Client: The target is a DUF4314 domain-containing protein from Bacillota: MLYHKDFVERMRNQYPPGTRVEVVSLCNEEEHLKPGMKGTVVGVDDQPALLVNWDNGSSLSLLIGKDHFRVVPQQEESGMTMN

The starting minibinder is: SLPGVNVAMRRMKDGSLRLSILDPNFAGDAARVTRDPNAPIRLRRSAPGMYSLEVAADPGVSAAETTRRVAAFLREAGLPDAAERYLRVVRARQ

Consultant: Every structure and outcome here is a computer prediction, with nothing measured in a lab.

Client: I only have budget for variants that improve binding. Does R10N, R18A, S46G qualify?

Consultant: It doesn't; predicted binding drops sharply, and no reliable pose emerges. In the starting design, binder R10 forms salt bridges with target E30 and D67, which asparagine is too short and uncharged to reproduce. Binder R18 rests against target Q47, and binder S46 hydrogen-bonds to target R12. Any of these losses could matter. The starting design remains the template.

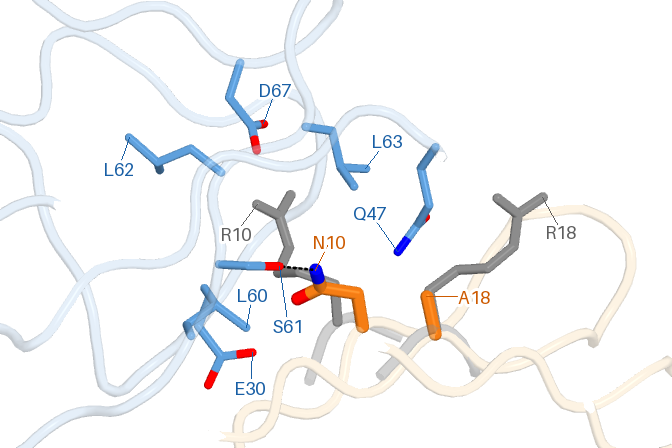
R10N and R18A near target E30, Q47 and D67, with old side chains gray, new ones orange and target residues blue. Each close-up shows one of several predicted models, with close polar atoms joined by dashes; the description keeps to bonds found in a majority of the models.

Client: Is the M9Q, R10Y, M50F variant a stronger binder?

Consultant: No, it is predicted to be far weaker, with no dependable placement. Tyrosine again removes the charge at binder position 10. Binder M9 bonds to target S59 through its backbone, which glutamine could preserve, while phenylalanine may fit poorly where flexible binder M50 lies over target G43 and D45.

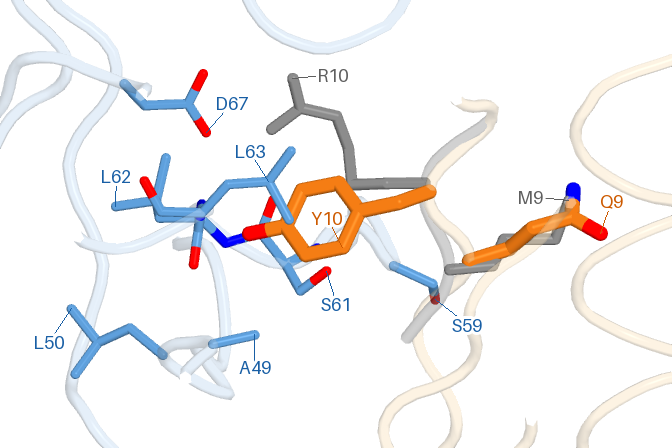
R10Y and M9Q, overlaid on the template's pose, near target S59, S61 and D67.

Client: If the template acquires V7S, M12R and A92L, which direction would binding move?

Consultant: Steeply downward, most likely; the predicted pose becomes uncertain. Binder V7 and A92 only graze the target, but M12 sits against target L63. Putting a charge beside that leucine is one possible cause.

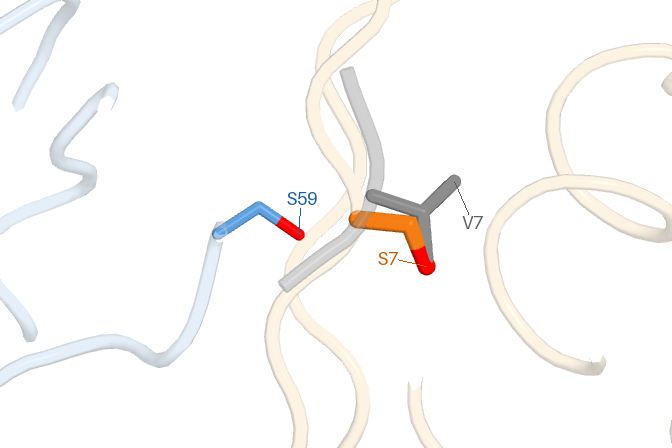
V7S beside target S59.

Client: Would R10N, L22I and R93D hurt the binder's grip?

Consultant: Yes, the modelled grip weakens greatly, leaving no trustworthy pose. Binder R10 and R93 both pair with target E30, so this variant removes both positive partners and introduces a potentially repulsive aspartate. It also reshapes binder L22, which touches target V42.

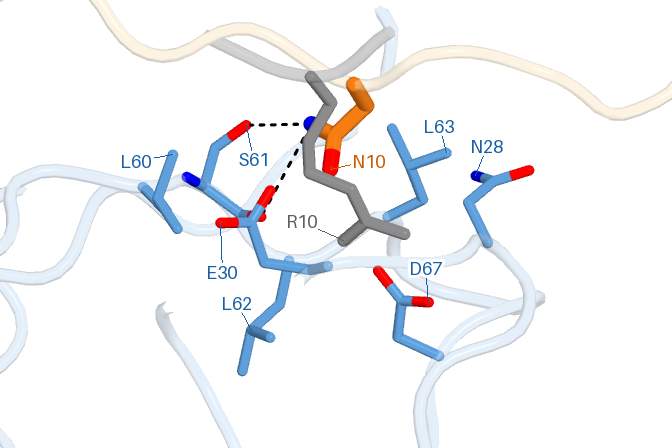
R10N near target N28, E30 and D67.

Client: Is the A8L, R11D, S46H variant predicted to strengthen or weaken binding?

Consultant: To weaken it severely, with no clear pose. Binder A8 lies against target L60 and S61, and binder R11's backbone bonds to target N28. Aspartate suits strands poorly, and histidine may crowd binder S46's place beside target D45 and D46, but the effects can't be separated.

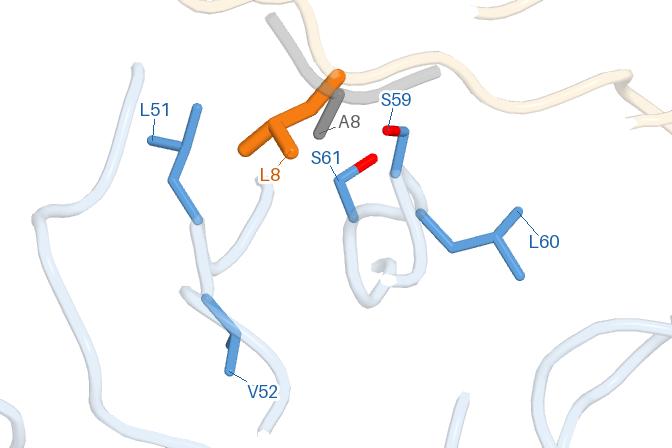
A8L near target L51, L60 and S61.

Client: Does combining R10S, L22G and R93Q weaken or strengthen the grip?

Consultant: It weakens it greatly in the prediction, and the binder finds no settled position. Both arginines facing target E30 disappear again, while glycine removes the side chain covering target V42 and may loosen the binder's second strand.

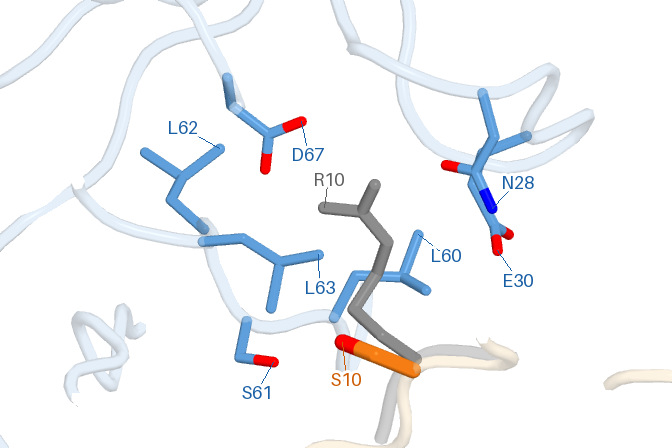
R10S, overlaid on the template's pose, near target N28, E30 and D67.

Client: Does N6L, R44Y, A64E earn a place in my budget?

Consultant: It doesn't; predicted binding is flat, so the template stays. Binder N6 only brushes target L51 and N53, whereas leucine settles against target V42. Tyrosine gives up binder R44's salt bridge with target D46, though binder S46 gains a hydrogen bond there. Gains and losses may cancel. Binder position 64 has no lasting target contact.

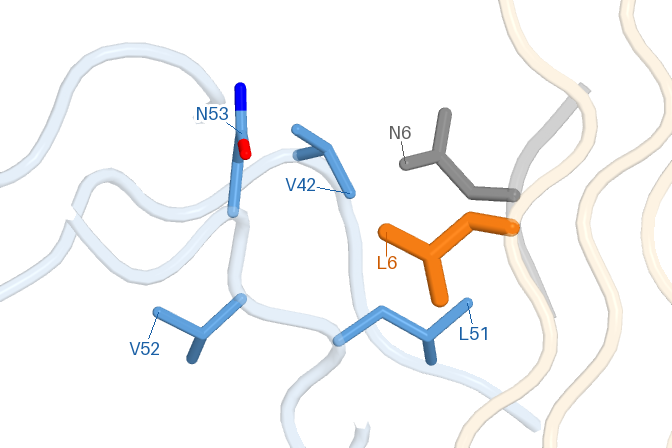
N6L near target V42, L51 and N53.

Client: Is V7M, A8V, M50F a stronger binder?

Consultant: No, it is expected to be much weaker, with no credible pose. Branched valine may fit badly where binder A8 meets target L60 and S61, and methionine enlarges a binder residue that just skims target S59. M50F appears in a second steep decline, but never alone.

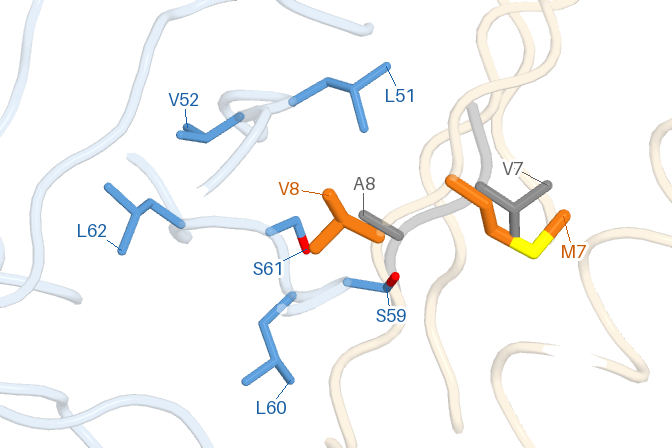
A8V and V7M, overlaid on the template's pose, near target S59, L60 and S61.

Client: Suppose the template acquires A8L, S46N and A47E. Where does binding go?

Consultant: Upward, by the prediction, and this becomes the template. Binder L8 keeps alanine's contacts and also reaches target L51 and S59, plausibly burying more hydrophobic surface. Binder N46 trades serine's hydrogen bonds with target R12 for bonds to the side chain and backbone of target D46. Binder E47, like alanine, only grazes target R12. Since A8L also appears in a much weaker variant, its companions seem to matter.

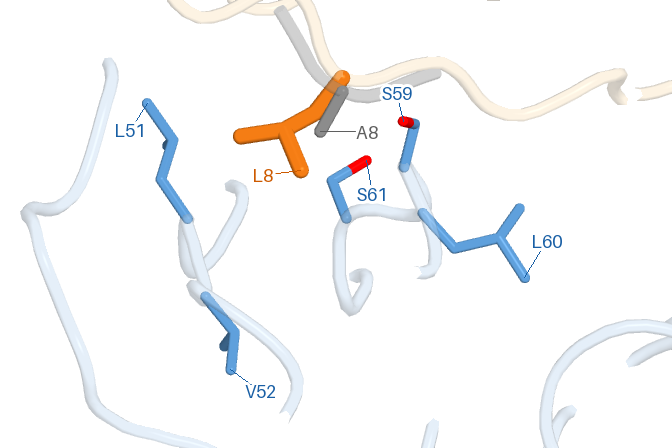
A8L near target L51, S59, L60 and S61.

Client: Would L22I, R85E and V89L hurt the grip?

Consultant: Yes, predicted binding weakens. Binder L22 now touches target V42 and L51, but isoleucine keeps only L51, perhaps because it branches closer to the backbone. Binder position 89 still meets target S59, and position 85 makes no stable contact either way.

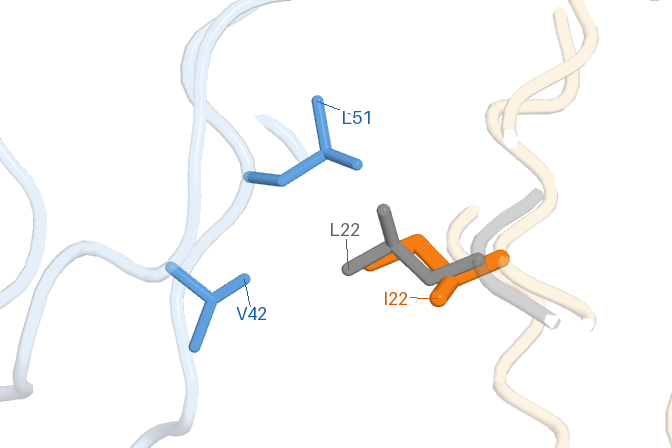
L22I near target V42 and L51.

Client: Is S20Y, L22I, R44Y predicted to strengthen or weaken binding?

Consultant: To weaken it greatly, and the pose changes. Small binder S20 hydrogen-bonds to target D45 and Q47 while touching L51. Tyrosine may not fit there, and bonds to target E30 instead. Binder positions 22 and 44 lose their steady contacts.

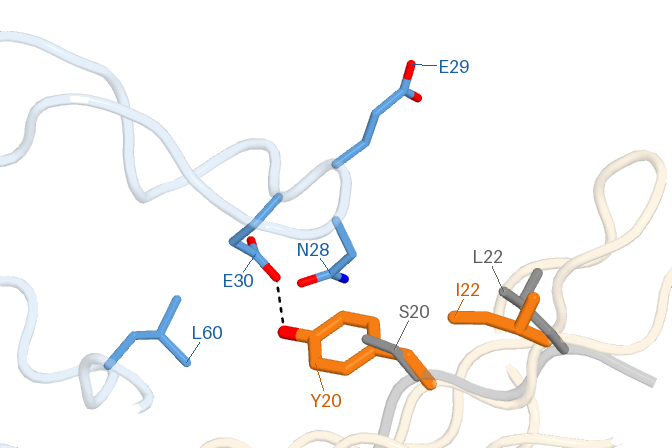
S20Y and L22I, with the old binder overlaid on the new pose, near target N28, E30 and L60.

Client: What do M9Q, L22M and R44I do to the grip?

Consultant: They weaken it sharply in the model, leaving the pose unresolved. Isoleucine cannot keep binder R44's salt bridge with target D46, and methionine alters the fit against target V42 and L51. Binder M9's backbone bond doesn't explain any effect of glutamine.

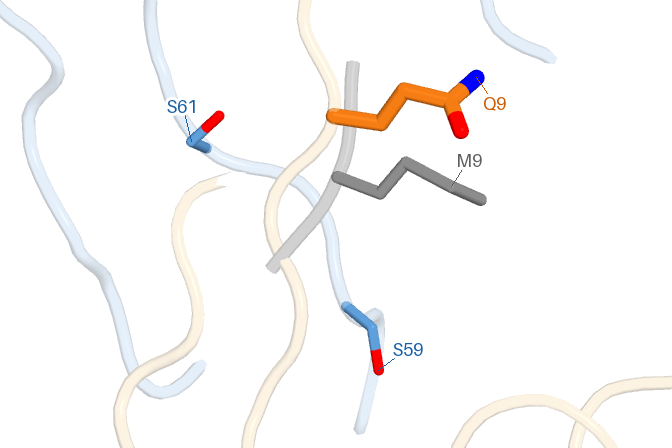
M9Q, overlaid on the template's pose, near target S59 and S61.

Client: Does N6Y, L17I, F26R qualify for my budget?

Consultant: It qualifies; predicted binding rises, making it the new template. Binder N6 has no steady contact, while tyrosine's broad ring lies against target V42 and N53. Binder positions 17 and 26 have no regular target contact, so the ring is the likeliest contributor, though indirect effects are possible. Binder L22 also lets go of target L51.

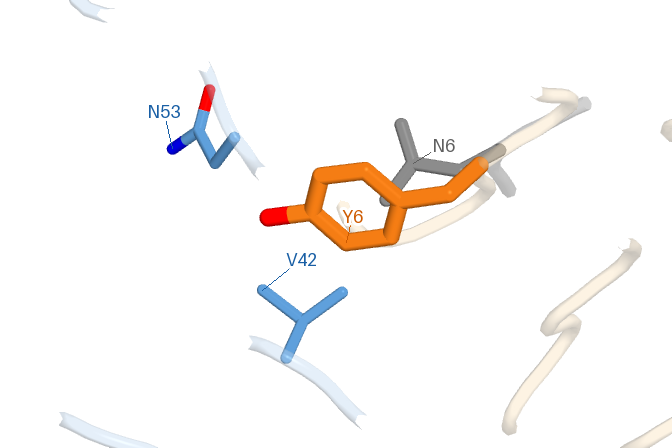
N6Y near target V42 and N53.

Client: Is R11K, R18K, I21R a stronger binder?

Consultant: No, it is predicted to be far weaker, in a different pose. Binder position 11 loses its backbone bonds to target N28 and E30, and position 18 leaves target Q47 for a salt bridge with D67. Arginine replacing hydrophobic binder I21, which hardly touches the target, might disturb the binder's fold.

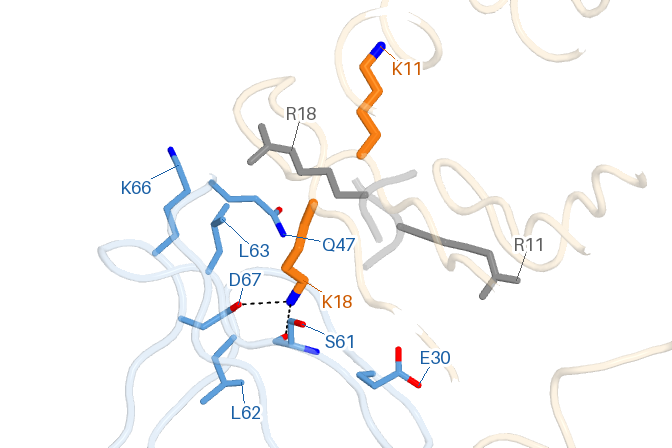
R18K and R11K near target E30, Q47 and D67.

Client: If the template takes M9F, R10H and R44N, which way does binding move?

Consultant: Far downward, most likely, with no convincing predicted pose. Histidine lacks binder R10's reach and reliable charge toward target D67, and asparagine forfeits the salt bridge with target D46. Binder M9's backbone contact says little about phenylalanine.

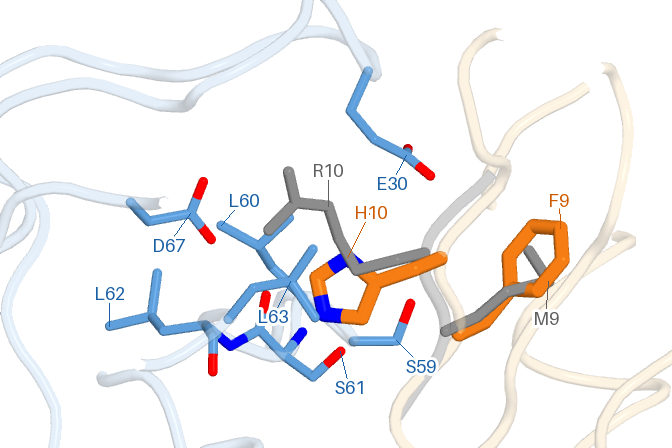
R10H and M9F, overlaid on the template's pose, near target E30, S59 and D67.

Client: Would M9R, M12F and V89H hurt the grip?

Consultant: Yes, modelled binding weakens. Binder R9 adds a salt bridge with target E31 and a backbone bond to S61, while binder F12 and H89 keep their contacts with target L63 and S59. However, binder R10 and R11 lose touch with target E30, which may outweigh the gains.

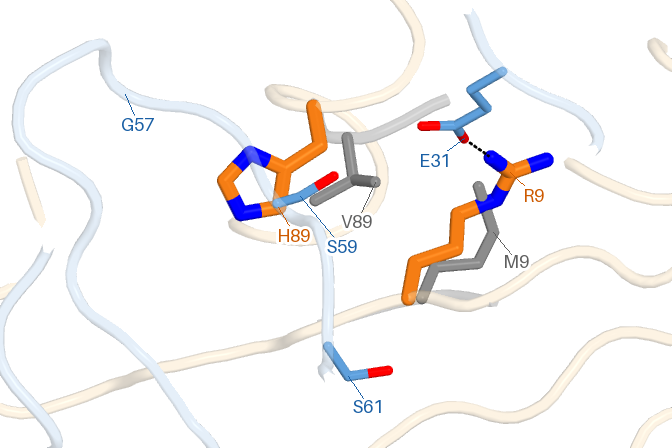
M9R and V89H near target E31, S59 and S61.

Client: Which design comes out best overall?

Consultant: The one carrying N6Y, A8L, L17I, F26R, S46N and A47E, predicted to bind far better than the start, with a confidently modelled interface: SLPGVYVLMRRMKDGSIRLSILDPNRAGDAARVTRDPNAPIRLRRNEPGMYSLEVAADPGVSAAETTRRVAAFLREAGLPDAAERYLRVVRARQ

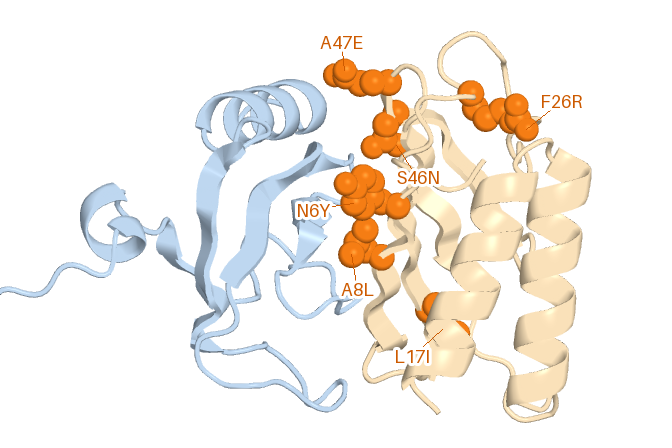
The final complex, with the target pale blue, the binder pale orange and the changed side chains as orange spheres.

Client: What does this target want from a binder?

Consultant: The predictions favor a first strand that bonds through its backbone to target S59, N28 and E30. Along it, they favor tyrosine at binder position 6 over target V42, leucine at 8 against target L51 and L60, and methionine at 12 beside target L63. Arginine at 10 looks central, spanning target N28, L63 and D67; every variant replacing it loses a reliable pose.

Elsewhere on the binder, they favor small, polar S20 near target D45 and Q47, L22 against target V42, R44 and N46 at target D46, and R93 at target E30. In the final model, binder E47 pairs with target R12, though it also sits near the like-charged target E9.

They disfavor variants that strip positive charge from around target E30 and D67, add bulk at binder position 20, or replace L22. Because the substitutions always come in groups, each individual preference remains an inference.